The target is a bacterial polymerase nucleotidyl transferase domain-containing protein.

Target sequence: MIDRLKNRLRQLRPHKVILFGSHAWGTPDADSDIDLVVVLDDETLPTTFAERMQNVSKVRKCVADINRDVPLDLLVYSKKEWQKFIEINSSFSRELREGGQELL

Starting nanobody, numbered sequentially rather than by an antibody scheme: QVQLVESGGGLVQAGGSLRLSCAASGYNVERSDTGWYRQAPGKERELVAGIDPFGDIGYYADSVKGRFTISRDNAKNTVYLQMNSLKPEDTAVYYCAALPQRGNGDLYWGQGTQVTVSS

In silico complex, binder last:
Amino acid sequence: MIDRLKNRLRQLRPHKVILFGSHAWGTPDADSDIDLVVVLDDETLPTTFAERMQNVSKVRKCVADINRDVPLDLLVYSKKEWQKFIEINSSFSRELREGGQELL
Amino acid sequence: QVQLVESGGGLVQAGGSLRLSCAASGYNVERSDTGWYRQAPGKERELVAGIDPFGDIGYYADSVKGRFTISRDNAKNTVYLQMNSLKPEDTAVYYCAALPQRGNGDLYWGQGTQVTVSS
């Protein structure tokens, strides 16, 4: 299933895709979400919330058929949003850096 | 099912404050994008503020920057809009909207709550 997601997400030519949660550092079961961060390589778009919602929708639609087969938890960022997220240095951003698996 | 219920609207004098609440069910506000929109009579619905999952990055329309603050309480699965220094131009129906962690990429909307700012 993760390889199927990697191959589909390549079509968006993302800056990076990071696997986190139980599939990265835990013991996933049949009902576990696949948890992904997708950082888009679209630096020309401003980071307004309206454009953020378009970016989120684009990624969700790209994997919608796969999402029917497995629960997905998708976090979608532009490069600028990703930079802000890293700068906040929340407990989650540290967990992601330390235990996340870069798929793309 | 995703449900969003707004509350906290009402009549307030200019310069006053209100706090709007969006109680969410059927999705996790911590893992989803949630935003506040507003629609004044004769105008299109416009984004006011949004909050991203996990990172707590707040987004604001220029007309409300410095006056409005979006926040969330993950334990109550609720998103808030603190509105300070209110102006008559802020008079509108305020809606919360979400992109749940699963779905087809479309927004889900609440019913709205009226905010009226008098001079």

All structures here are computed, and every gain, loss or lack of change is an estimate rather than a measurement.

With G105R in CDR3, the design ranks lower than the starting nanobody. The glycine's backbone hydrogen-bonds to target S57, whereas the mutant cannot be placed reliably. A positive side chain may be unwelcome near the target's R60 and K61.

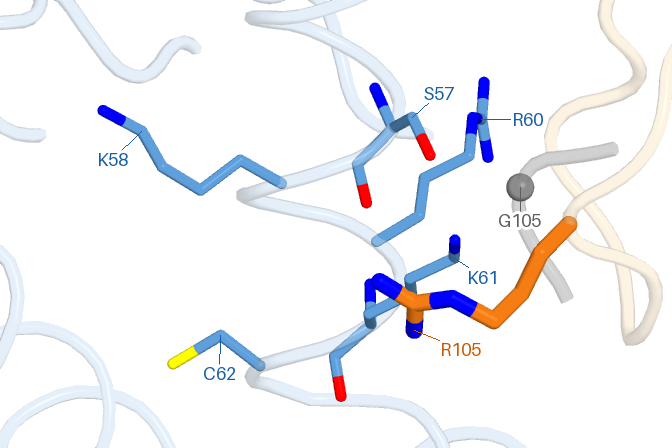
G105R overlaid on the earlier pose near target S57, R60 and K61, with the old residue gray, the new one orange and the target blue. In every panel, a dashed line is a polar contact in that particular model; the text counts only contacts that most of the models share.

F54W in CDR2 together with N104K in CDR3 leaves predicted binding about the same. Tryptophan lies against target L75 and F92 as phenylalanine does, and position 104 only grazes target K61 either way. The starting nanobody is kept.

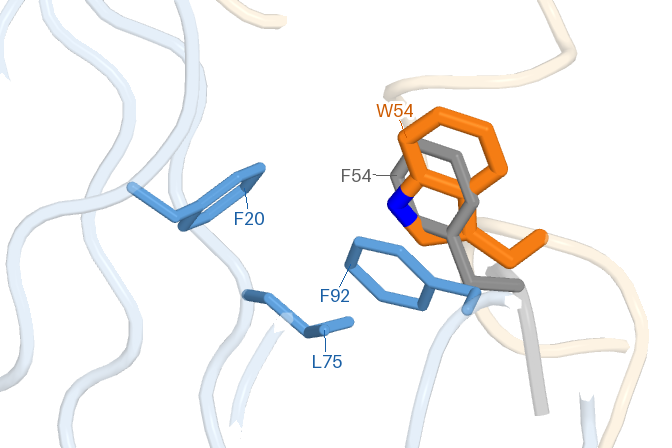
F54W with target F20, L75 and F92.

The modelled interaction gets weaker with Y59L in CDR2. Tyrosine rests against target F49 and R52 and hydrogen-bonds to E81, while the leucine design has no dependable pose. Losing the ring, the hydroxyl or both could be responsible.

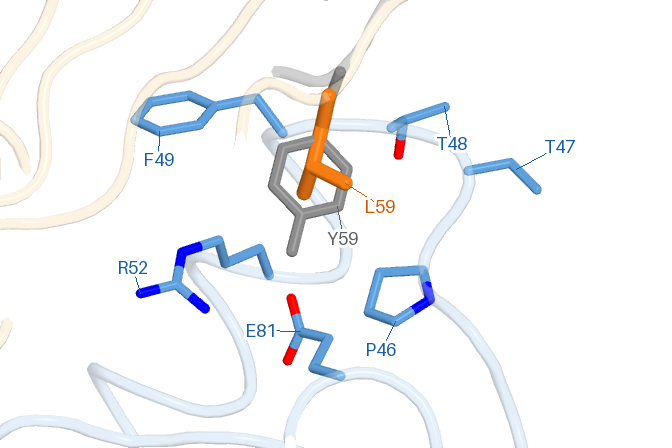
Y59L with target P46, T47, T48, F49, R52 and E81.

G105L ranks about level with the start and is not kept. Leucine trades the backbone bond to target S57 for packing against S57, R60 and K61, as other contacts shift. There is evidently room for a side chain, suggesting that arginine's problem is more than size.

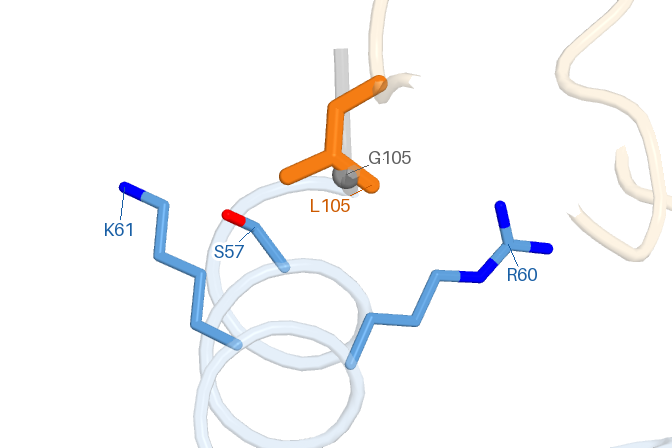
G105L with target S57, R60 and K61.

For G50H in CDR2, predicted binding is weaker. Glycine just brushes target F49, and with histidine the binding arrangement becomes uncertain. The ring may crowd the space that F49 occupies.

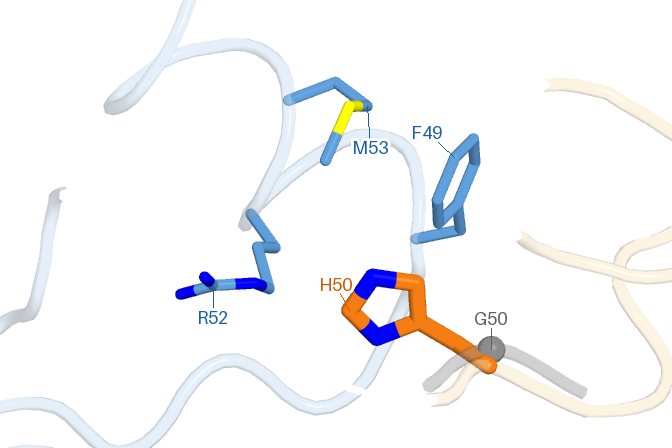
G50H with target F49, R52 and M53.

Combining D52F in CDR2 with L107F in CDR3 has little effect on the ranking. Binder position 52 exchanges a hydrogen bond to target Y77 for packing against R52 and E81, while position 107 stays on target M53. The gains and losses may cancel, and neither mutation is kept.

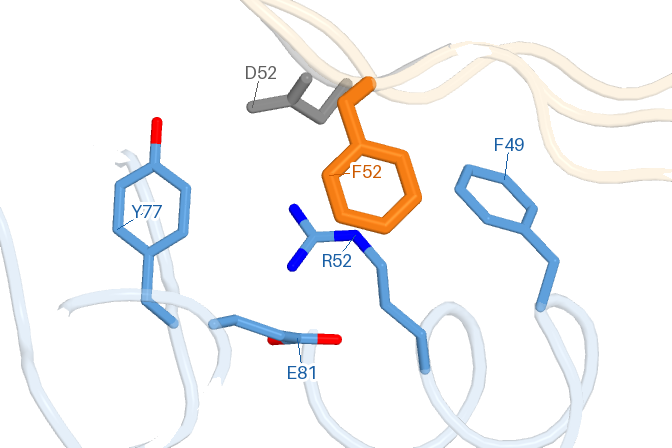
D52F with target F49, R52, Y77 and E81.

R31K in CDR1 plus Q101Y in CDR3 leaves the modelled interaction essentially unchanged. Lysine loses arginine's salt bridges to target D35 and D73 and only skims L75. Tyrosine lies against target D73 but lacks glutamine's backbone bond to R60. The start remains the best design so far.

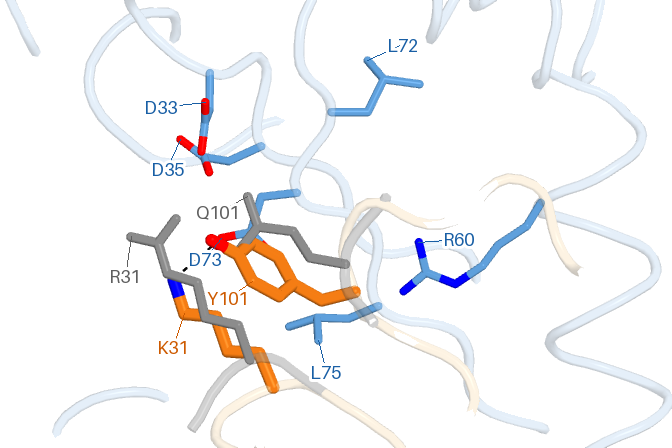
Q101Y and R31K with target D33, D35, R60, D73 and L75.

With Q101M, predicted binding is much stronger, and this becomes the best design so far. Methionine retains the backbone bond to target R60, settles against D73, L74 and L75, and adds a backbone-to-backbone hydrogen bond with L74. A flexible, nonpolar side chain probably fits along this target strand better than a polar amide does. The earlier tyrosine, tried alongside R31K, makes no such extended contact.

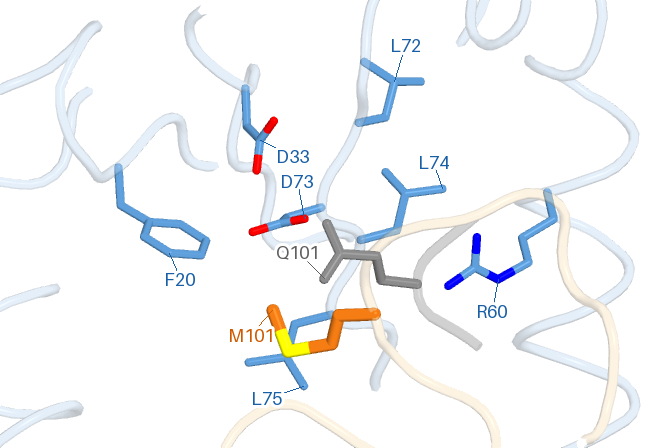
Q101M with target R60, L72, D73, L74 and L75.

D33Y in CDR1 ranks far lower than the Q101M design. The binder's aspartate lies against target F49 and M53 and forms a salt bridge with R52. Tyrosine still meets F49 and reaches V56 and the V76 backbone, but it cannot pair charges, and CDR2 loses contacts with target Y77. The lost salt bridge and added bulk may both contribute.

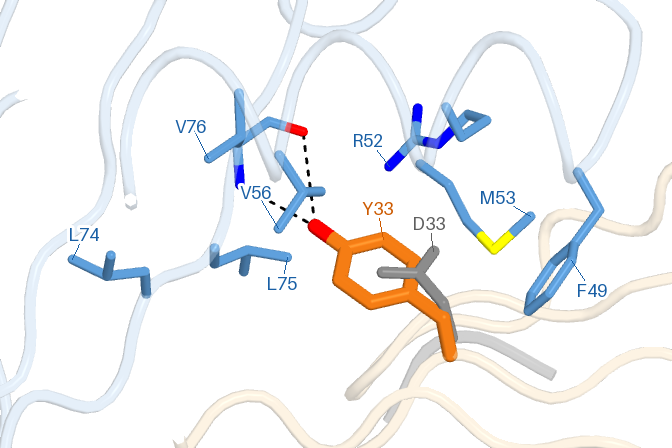
D33Y with target F49, R52, M53, V56 and V76.

Pairing G55L in CDR2 with L99F in CDR3 makes the modelled interaction much weaker. Before the change, G55 lightly touches target Y77, F85 and I88, and L99 sits against target V56. The double mutant has no reliable pose, and this design alone cannot show which enlargement is at fault.

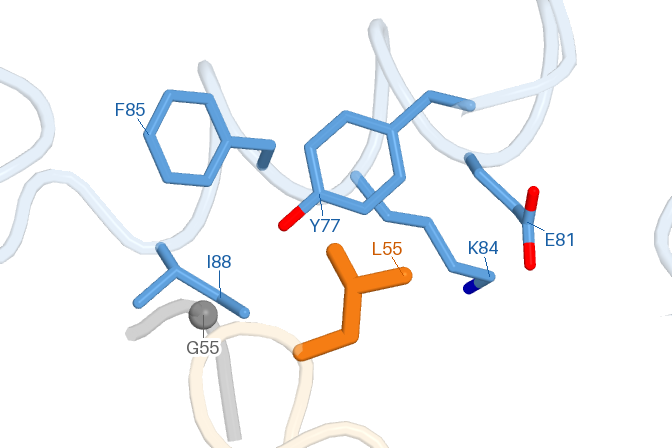
G55L with target Y77, E81, K84, F85 and I88.

Predicted binding is far weaker with G103P in CDR3. The glycine's backbone hydrogen-bonds to target R60 and N67, and the proline design cannot be positioned with confidence. Proline restricts the backbone and has no amide hydrogen, so it may prevent the loop shape these bonds need.

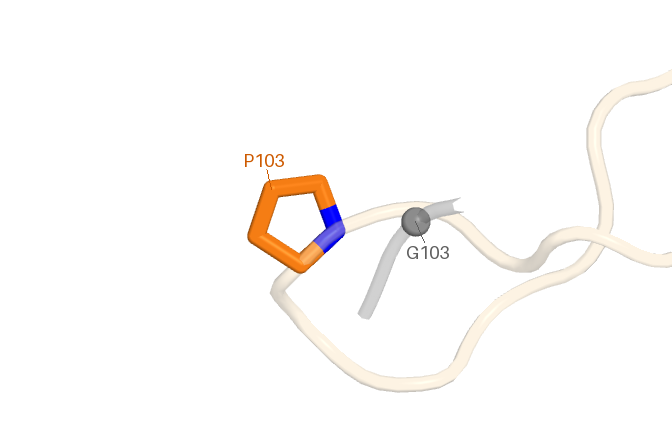
G103P overlaid on the earlier pose, with no target residue close enough to be drawn.

G35S in CDR1 with G105N ranks lower than the best design so far. Serine and asparagine turn marginal contacts with target F49 and R60, respectively, into closer packing, while binder L99 moves from target V56 to R60. These contacts do not clearly explain the decline or assign it to either mutation.

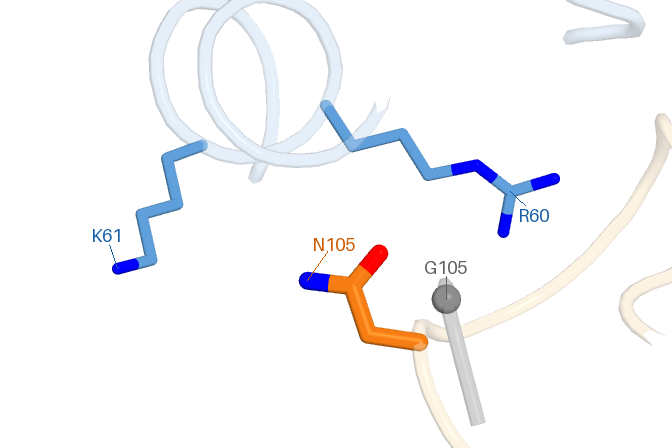
G105N with target R60 and K61.

R31K combined with G105A gives about the same predicted binding as the Q101M design, which is retained. Lysine again gives up the salt bridges to target D35 and D73, this time with no persistent contact. Position 105 goes from grazing target R60 to bonding with it through the backbone. Either the bridges matter little or changes in CDR3 compensate.

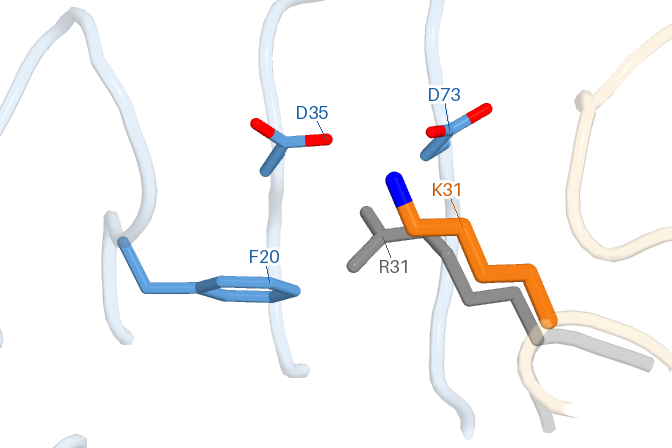
R31K with target F20, D35 and D73.

The modelled interaction gets much weaker with binder D33N. Asparagine is nearly the size of aspartate but neutral, and it only brushes target F49 and R52. Binder D52 takes over the salt bridge to R52 and leaves target Y77. Since tyrosine also ranks far lower here, the missing negative charge is the likeliest common cause.

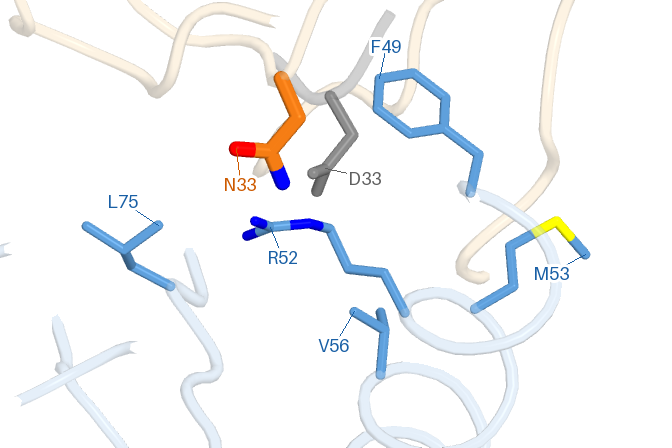
D33N with target F49, R52, M53 and V56.

I51W and Y59F, both in CDR2, together rank far lower. In the best design so far, I51 scarcely meets target F49, while Y59 lies against T48, F49 and R52 and hydrogen-bonds to E81. No trustworthy pose emerges for the mutant. Tryptophan's bulk or the missing hydroxyl could be the cause.

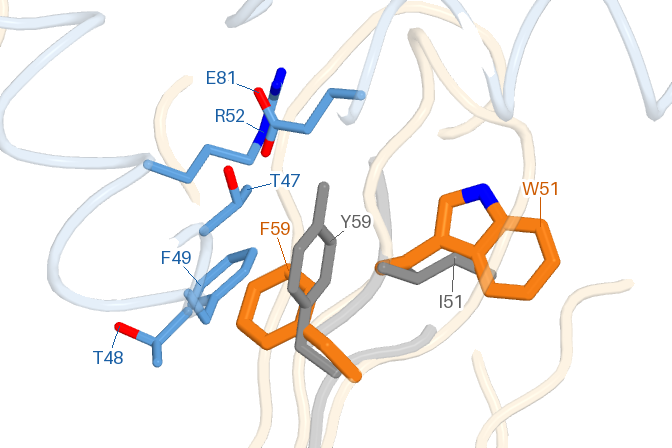
Y59F and I51W overlaid on the earlier pose, with target T47, T48, F49, R52 and E81.

With T34N in CDR1 and G55L, predicted binding is stronger, and both mutations join Q101M in the best design so far. Position 34 only grazes target F49 before and after. Leucine turns glycine's slight contact into packing against target Y77, E81, K84 and F85, although binder D52 loses its bond to Y77 and sits near the like-charged E81. Filling this partly aromatic patch plausibly helps, but neither mutation is tested alone. The result also casts suspicion on L99F in the earlier pair.

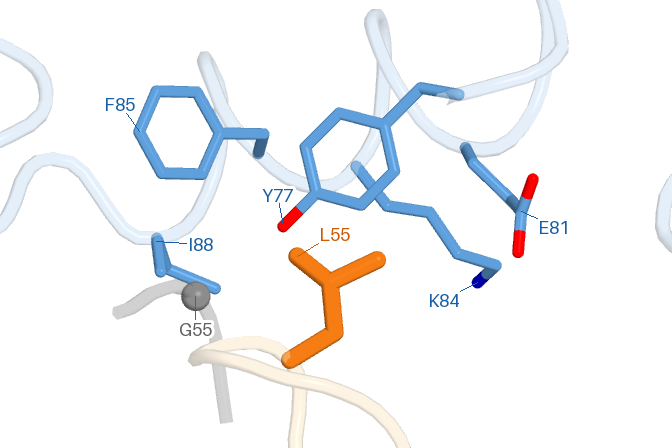
G55L with target Y77, E81, K84, F85 and I88.

L55W ranks far lower than this updated design. Leucine nestles among target Y77, E81, K84 and F85, but tryptophan leaves the pose unresolved. Its rigid double ring is probably too large for the space.

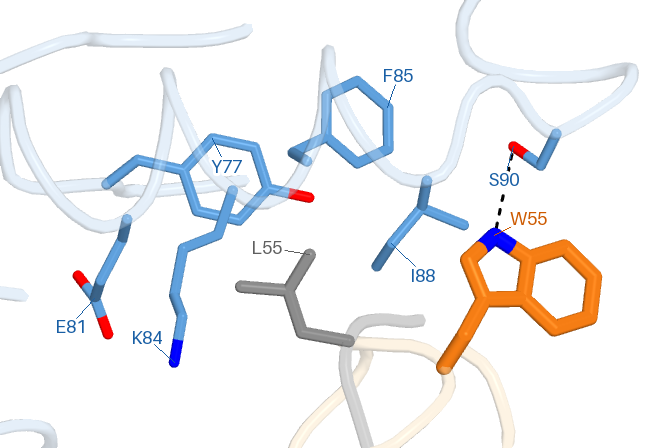
L55W with target Y77, E81, K84, F85, I88 and S90.

Introducing binder D33N on the updated background makes the modelled interaction much weaker. Asparagine keeps the contact with target F49 but loses M53 and the salt bridge to R52. Binder D52 again pairs with that arginine, apparently without making up the loss, which strengthens the case for a negative charge at position 33.

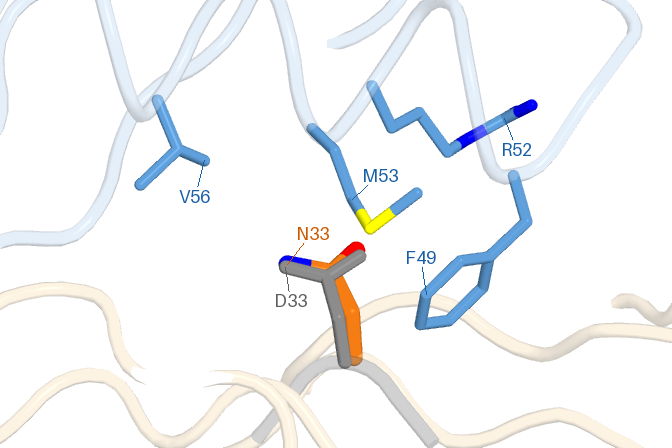
D33N with target F49, R52, M53 and V56.

The best design overall carries T34N, G55L and Q101M. It ranks far higher than the start, and its interface is predicted with confidence.

Final nanobody: QVQLVESGGGLVQAGGSLRLSCAASGYNVERSDNGWYRQAPGKERELVAGIDPFLDIGYYADSVKGRFTISRDNAKNTVYLQMNSLKPEDTAVYYCAALPMRGNGDLYWGQGTQVTVSS

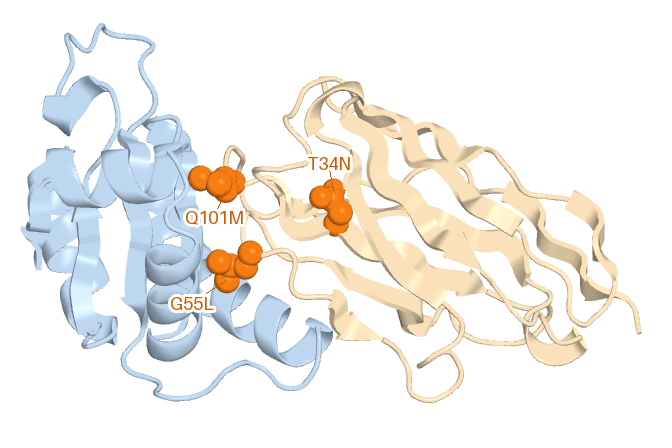
The final complex, with the target pale blue, the binder pale orange and the side chains that differ from the start as orange spheres.

For this target, the predictions favor aspartate at binder position 33, paired with target R52 beside F49 and M53. They favor flexible, nonpolar methionine at 101, lying along target D73, L74 and L75. Glycine at 103 appears to help CDR3 present its backbone to target R60 and L72.

In CDR2, the predictions favor an aromatic side chain at 54 against target L75 and F92, and tyrosine at 59 against the stretch from P46 to F49. Leucine at 55, introduced together with N34, suits the patch around target Y77 and F85. Leucine at 99, against target M53 and V56, is best retained, though its replacement is never tested alone.

The single mutations to avoid, by these estimates, are asparagine or tyrosine at binder 33, histidine at 50, tryptophan at 55, leucine at 59, proline at 103 and arginine at 105. Added contact alone is a poor guide, since several designs gain packing without ranking higher.